Engineer: The target is a bacterial DUF4258 domain-containing protein, possibly just one domain of it, and the binder is a nanobody.

Target sequence: MKPIRLTKHARGYFERRGFTVDEVETAIRSETWQSAEKGRLECAREYEFGRDWNGCRYAWKKVNPIFVEEETEIVVITVYTFYY

Starting nanobody: EVQLVESGGGVVQPGGSLRLSCAASGSTGRLGFMAWYRQAPGKQRELVALIFDRGRELSADSVKGRFTISRVNAKDTVYLQMNSLRPEDTALYYCYMQFLTDDGFGIYWGQGTLVTVSS

Backbone model:
């Protein structure tokens, strides 16, 4: 399987958006890929959360990587998170 | 600064209907999703319904078949159509929107609109 690499830009959001590398990789390996803007790809995976985030309690977290598939690797450009 | 403005709350008899609306002003970035939450006295805030930017919807089991969330054509406006209202639907209803940008994301809550269902 192709290795997955998070760009420096994507890793810069780790704390503010609350995702982990494991969550990103699990989503890419396990979920259906869909087209995103600018010829990119995306997928998403929901995780039980049940904790506070930015002062509010949420039951779920959805991790949504935006990536490209290169010849020898998958490059994660950014990661969005949704709390609900 | 993004501001969420809710409207449509009020007092209604059991079995009645209300339509809530919420509009964002000053928004920037990619909309992630829009949602309605509610909080009854003495209870925790709970998700009622949400709709993602690609149209996927989720509803709480307690409102399935009675409440419908919808959005206006690529605008930052969300509605909640509430039918067959019951006294247990009495709560303060909050609009919630999450926007995503390259340098972060913003979570925004409205101030709430009160729905009272009483005979």
């Amino acid at each position: 399987m192709k290795p997955i690499r998070l760009t420096k830009h994507a890793r810069g959001y780790f704390e503010r958006r609350g995702f982990t590398v494991d969550e990103v990789e699990t989503a890419i390996r396990s979920e259906t890929w869909q087209s995103a803007e600018k010829g990119r790809l995306e997928c998403a995976r929901e995780y039980e959360f049940g904790r506070d985030w930015n002062g509010c309690r949420y039951a779920w977290k959805k991790v949504n990587p935006i990536f490209v598939e290169e010849e020898t690797e998958i490059v994660v450009i950014t990661v969005y998170t949704f709390y609900y | 600064e993004v501001q969420l403005v809710e409207s449509g709350g009020g007092v209604v008899q059991p079995g009645g209907s209300l339509r809530l609306s919420c509009a964002a002003s000053g928004s920037t970035g990619r909309l992630g999703f829009m949602a309605w939450y509610r909080q009854a006295p003495g209870k925790q805030r709970e998700l009622v319904a949400l709709i993602f930017d690609r149209g996927r919807e989720l509803s709480a089991d307690s409102v399935k078949g009675r409440f419908t969330i919808s959005r206006v054509n690529a605008k930052d406006t969300v509605y909640l159509q509430m039918n067959s209202l019951r006294p247990e639907d009495t709560a303060l209803y909050y609009c919630y929107m999450q926007f995503l940008t390259d340098d972060g994301f913003g979570i925004y809550w409205g101030q709430g609109t009160l729905v009272t269902v009483s005979s």

What is the site like?

Analyst: Its strands carry aromatics, including Trp53, Tyr58, Tyr80, Phe82, Tyr83 and Tyr84, and charged residues such as Glu42, Glu46 and Lys62. Helices add His9, Tyr13 and Arg17. Numbering is sequential along each chain, with no antibody scheme. Every structure here, and the effect of every edit, is computed rather than measured.

Engineer: The start is our first template, the design a candidate has to beat. What does F105I do?

Analyst: The modelled interface is essentially unchanged. The start has no reliable pose, and although CDR3's new Ile105 lies against target Arg17, Thr81 and Tyr83, that brings no advantage.

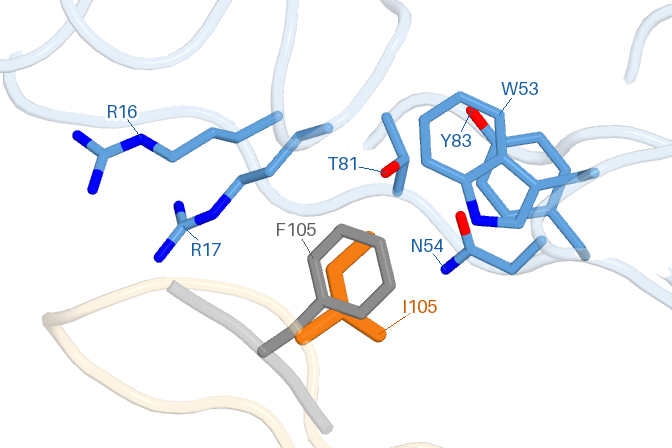
F105I near target Arg17, Thr81 and Tyr83, with the old side chain gray, the new one orange and target residues blue. Throughout, dashed lines are the polar contacts of just the one model drawn; the text follows the consensus of the predictions, so the two can differ.

Engineer: What about L58H+L100I?

Analyst: Again the modelled interface holds level. In CDR3, Ile100 rests on target Tyr80 and Phe82, while His58 in CDR2 finds no lasting partner. The start remains the template.

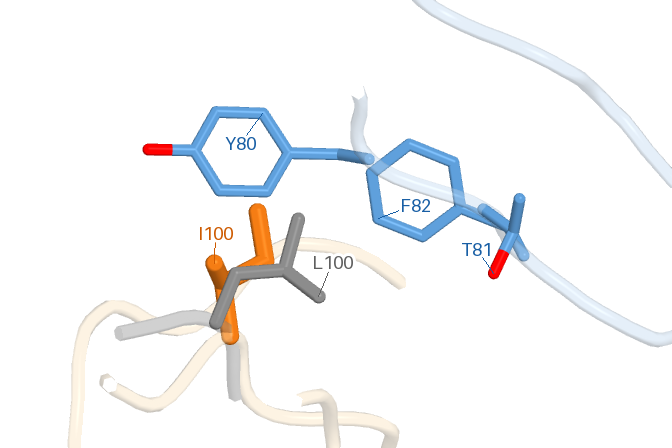
L100I beside target Tyr80, Thr81 and Phe82.

Engineer: And L58R+F105Q?

Analyst: The modelled interface improves, making this the template. Binder Arg58 forms a salt bridge with target Glu46, and binder Gln105 hydrogen-bonds to the backbone of target Thr81. Such pairings may help define a pose, though neither edit can be credited alone.

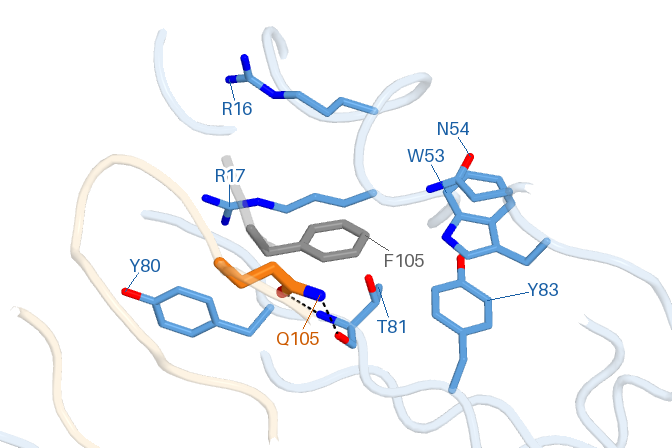
F105Q with target Arg17, Trp53, Tyr80 and Thr81 among its neighbours.

Engineer: How does Y96H+G104L fare?

Analyst: It leaves the modelled interface about where it was, so the template stays. In CDR3, His96 gives up the tyrosine's packing on target Tyr58 and its hydrogen bond to the target's Tyr83 backbone. Leu104, like the glycine, only grazes the target. New contacts elsewhere, including binder Arg58 against target Trp60 and Tyr84, may offset the losses.

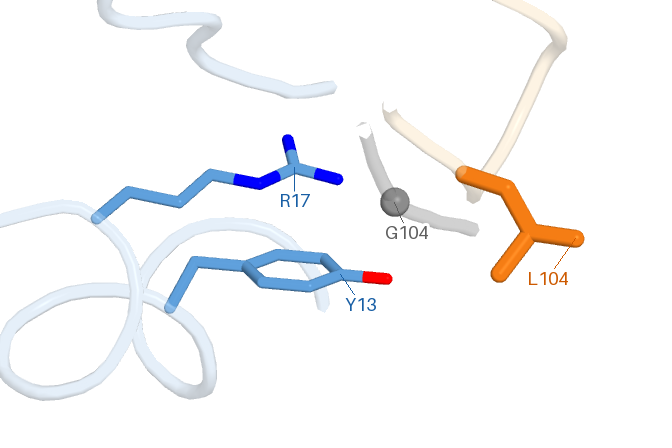
G104L near target Tyr13 and Arg17.

Engineer: What happens with F52W+D103E?

Analyst: This pair improves the modelled interface and is carried forward. In CDR2, Phe52 packs against target Lys62 and Tyr84, and the larger tryptophan reaches Phe82 as well. In CDR3, Glu103 loses the backbone hydrogen bond that aspartate makes to target Tyr13. Wider aromatic coverage is a plausible cause, but the edits come together.

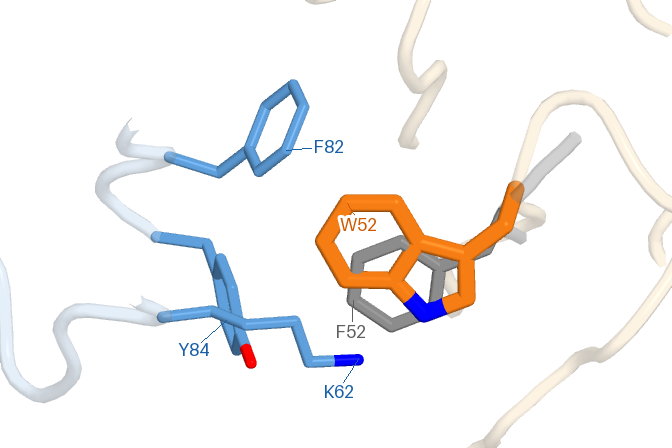
F52W against target Lys62, Phe82 and Tyr84.

Engineer: What does T101I change?

Analyst: The modelled interface barely moves, and threonine stays. This CDR3 residue hydrogen-bonds to target Arg17 through its own backbone, which isoleucine does equally well. Binder Asp102 adds a similar bond without evident benefit.

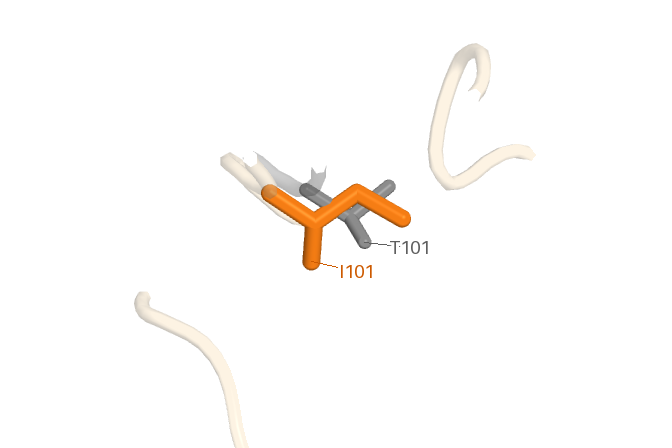
T101I, with no target residue close enough to be drawn.

Engineer: And W52F+R54N?

Analyst: The modelled interface deteriorates, so both are dropped. Binder Phe52 keeps target Lys62 and Tyr84 but no longer reaches Phe82. Nearby in CDR2, the short, neutral Asn54 cannot replace arginine's salt bridge with target Glu42. Either loss could matter.

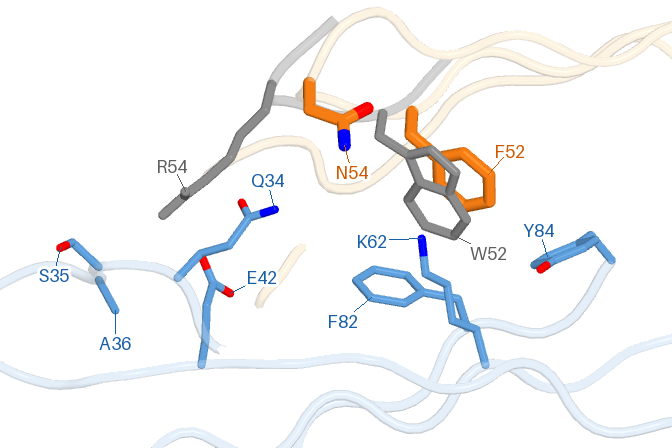
W52F+R54N with target Glu42, Lys62, Phe82 and Tyr84 among the surrounding residues.

Engineer: What comes of F33L?

Analyst: A better modelled interface, and a new template. This CDR1 position packs on target Phe82 and Tyr84 both before and after, so the contacts don't explain the gain. The smaller leucine may simply fit those rings more comfortably.

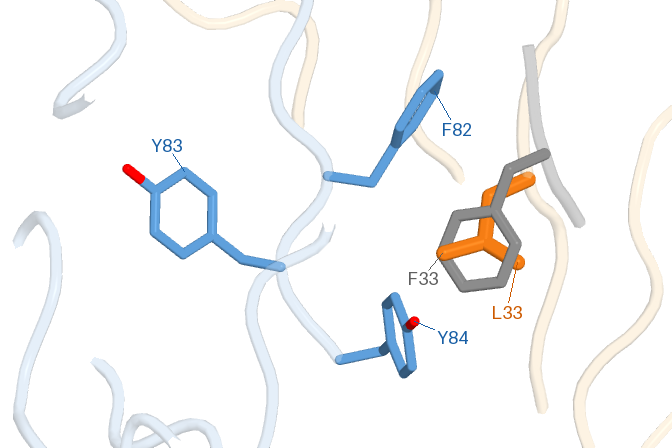
F33L beside target Phe82, Tyr83 and Tyr84.

Engineer: How about G32I+R58F?

Analyst: The modelled interface deteriorates sharply, and the template stands. In CDR1, Ile32 presses on target Phe82, which glycine only brushes, while binder Phe58 loses the salt bridge to target Glu46. The pose shifts, taking binder Leu33 off Phe82 and breaking the bonds from binder Gln98 and Thr101 to target Thr81 and Arg17. Crowding, the missing charge or both could be responsible.

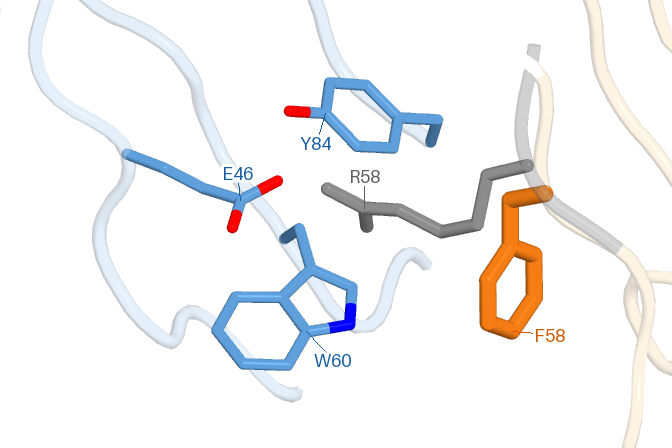
R58F near target Glu46, Trp60 and Tyr84.

Engineer: What about R54F alone?

Analyst: Here the modelled interface worsens, so arginine stays. Binder Phe54 loses the salt bridge with target Glu42 and settles on nothing else. As a single edit, it supports the inference that this position needs a positive charge more than bulk.

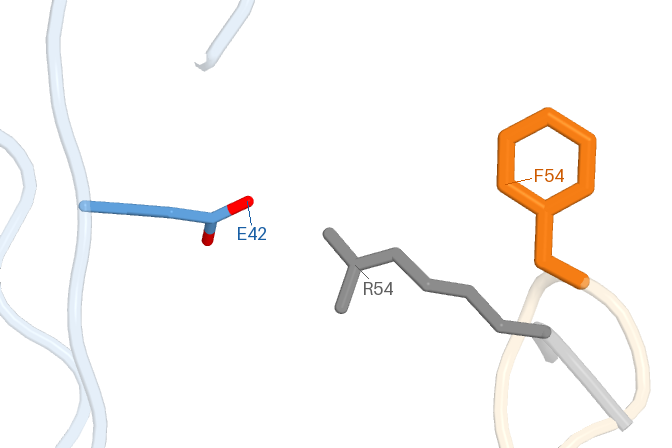
R54F near target Glu42.

Engineer: What is the result of L33H+T101N?

Analyst: A large deterioration of the modelled interface, and neither is kept. Binder His33 still packs on target Phe82 and Tyr84, even adding a hydrogen bond to the Tyr83 backbone. Binder Asn101 loses the backbone bond to target Arg17, and binder Gln105 loses one to the target's Arg16 backbone. Burying a polar ring among aromatics may be costly, but the CDR3 changes could matter too.

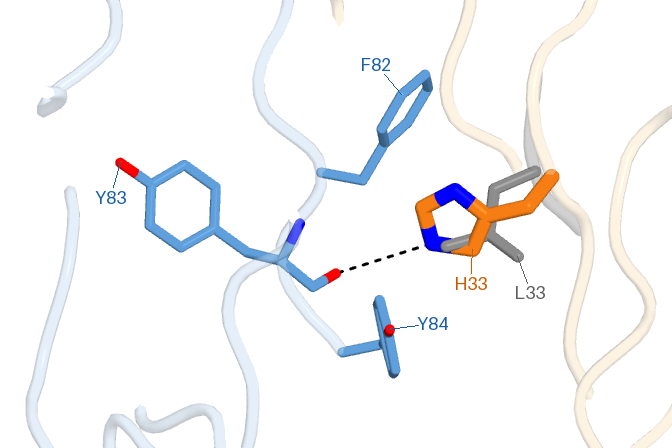
L33H against target Phe82, Tyr83 and Tyr84.

Engineer: And R58H+Y96I?

Analyst: With these the modelled interface deteriorates, leaving the template in place. Binder His58, shorter and mostly uncharged, loses target Glu46. Binder Ile96 loses both target Tyr58 and the Tyr83 backbone, and binder Gln98 and Gln105 shed contacts too. Since the earlier candidate with His96 holds level without those tyrosine contacts, I suspect the salt bridge, though it isn't isolated.

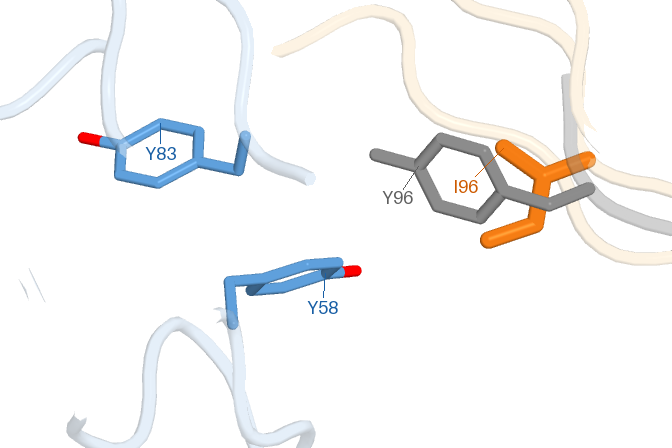
Y96I near target Tyr58 and Tyr83.

Engineer: What does L100V do?

Analyst: It makes no real difference to the modelled interface, and leucine stays. Binder Val100 covers the same target rings, Tyr80 and Phe82, suggesting that a smaller aliphatic side chain suffices. Binder Gln105 loses a hydrogen bond to target Trp53 at no apparent cost.

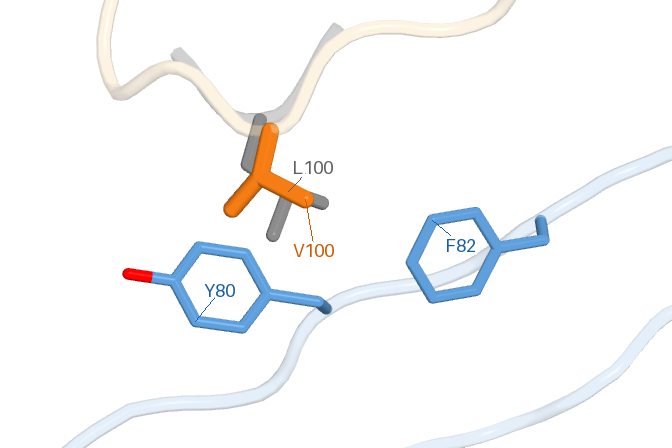
L100V against target Tyr80 and Phe82.

Engineer: How does Y96K+Q105R turn out?

Analyst: The modelled interface deteriorates, and the pair is discarded. Binder Lys96 keeps the hydrogen bond to the target's Tyr83 backbone but not the packing on Tyr58. In the template, Gln105 engages target Trp53 and the Arg16 backbone, whereas Arg105 merely skims target Asn54. Adding positive charges without acidic partners may be unfavorable.

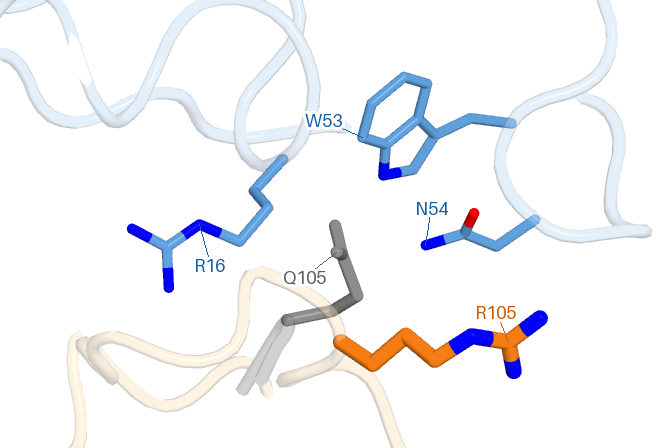
Q105R near target Arg16, Trp53 and Asn54.

Engineer: And L33M+Q105S?

Analyst: The modelled interface comes out much the same, so the template is unchanged. Binder Met33, flexible and hydrophobic, preserves the packing on target Phe82 and Tyr84. Binder Ser105 gives up the glutamine's contacts and just brushes target Asn54, which suggests those contacts are not essential.

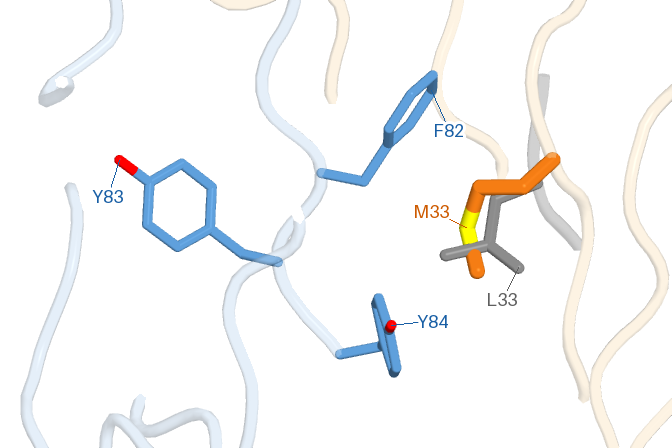
L33M beside target Phe82, Tyr83 and Tyr84.

Engineer: What about Q98V+I107F?

Analyst: The modelled interface improves, and this becomes the template. Both lie in CDR3. Val98 still packs on target Phe82 but gives up glutamine's hydrogen bonds to the target backbone at Thr81 and Tyr83. Phe107 packs on target Trp53 and Tyr83, where isoleucine hardly reaches Tyr58 and Tyr83.

The loop also changes partners. Binder Thr101's backbone bond moves from target Arg17 to Tyr80, and binder Asp102's from target Tyr13 to His9. Asp102 also gains a salt bridge with target Lys38. Better hydrophobic packing or this rearrangement could explain the gain, and neither edit is tested separately.

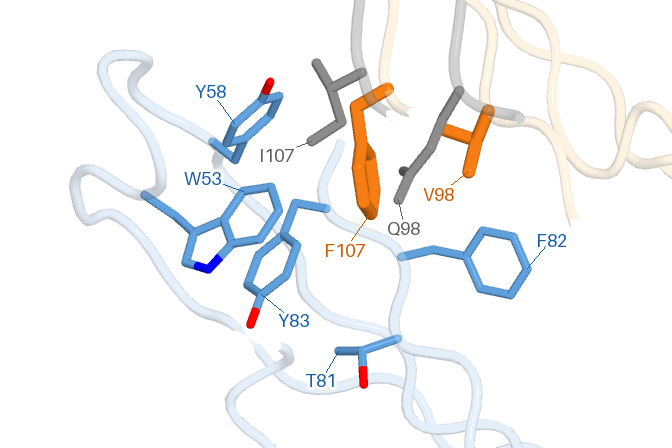
Q98V+I107F with target Trp53, Tyr58, Thr81, Phe82 and Tyr83.

Engineer: What follows from T101D+G106P?

Analyst: The modelled interface deteriorates, so neither is adopted. Binder Asp101 loses the backbone bond to target Tyr80, binder Asp102 loses target His9 and Lys38, and binder Phe107 leaves target Trp53. Position 106 has no stable target contact either way, but proline restricts the backbone far more than glycine and may distort CDR3.

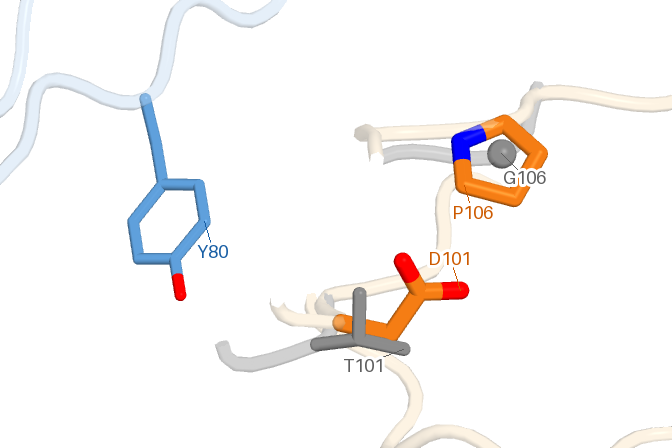
T101D+G106P near target Tyr80.

Engineer: And L31I+T101D?

Analyst: This time the modelled interface holds steady, and the template stays. Position 31 in CDR1 makes no consistent target contact with either side chain, and binder Asp101 keeps the backbone bond to target Tyr80. Aspartate can therefore be tolerated here, which points toward proline as the previous candidate's problem.

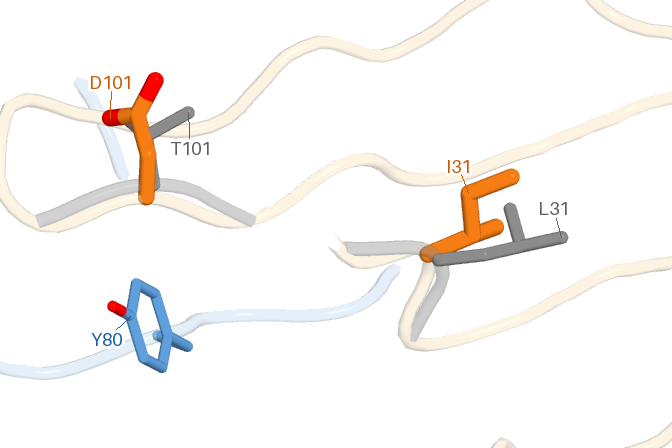
L31I+T101D near target Tyr80.

Engineer: What does L50I do?

Analyst: The modelled interface deteriorates, and leucine is retained. Both side chains at this CDR2 position pack on target Tyr84, yet with isoleucine, binder Trp52 loses target Phe82 and framework Trp109 loses its hydrogen bond to target Tyr58. Branching closer to the backbone may disturb the surrounding packing.

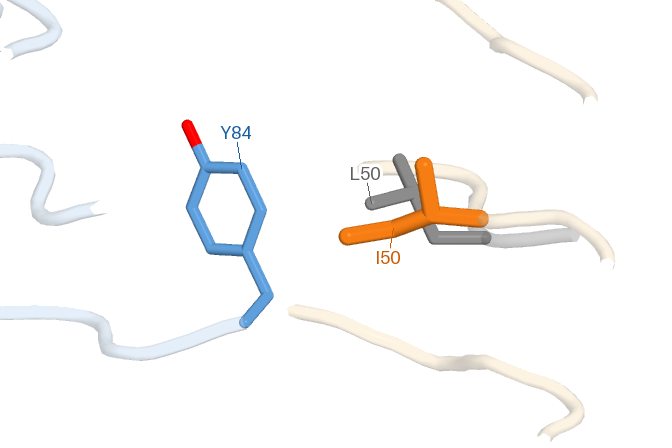
L50I against target Tyr84.

Engineer: Which design is best overall?

Analyst: The one carrying F33L+F52W+L58R+Q98V+D103E+F105Q+I107F. Its modelled interface is far better than the start's and is confidently predicted, though real binding is unknown.

Final sequence: EVQLVESGGGVVQPGGSLRLSCAASGSTGRLGLMAWYRQAPGKQRELVALIWDRGRERSADSVKGRFTISRVNAKDTVYLQMNSLRPEDTALYYCYMVFLTDEGQGFYWGQGTLVTVSS

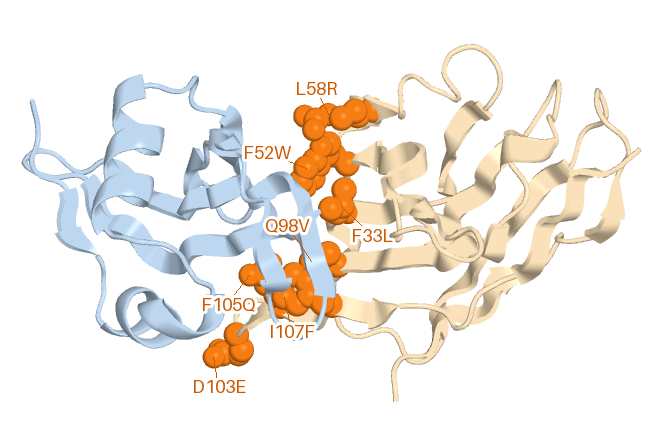
The whole final complex, with the target pale blue, the binder pale orange and side chains that differ from the start as orange spheres.

Engineer: So what does this target want from a binder?

Analyst: The predictions favor hydrophobic cover over its aromatic strands. Binder Leu33, Leu50, Trp52, Val98 and Leu100 together cover target Tyr80, Phe82 and Tyr84, while binder Tyr96, Phe107 and Trp109 cover target Trp53, Tyr58 and Tyr83. Shape matters: leucine or methionine suits position 33, leucine beats isoleucine at 50, and the broad tryptophan appears useful at 52.

Around that patch, they favor complementary charges: binder Arg54 with target Glu42, Arg58 with target Glu46, Arg30 with target Glu37 and Asp102 with target Lys38. Position 101 contributes through its backbone and accepts some substitutions, as do 100 and 105.

They argue against replacing Arg54 and, from paired edits only, against losing Arg58, adding bulk at 32, histidine at 33, unpartnered positive charges at 96 and 105, or proline at 106.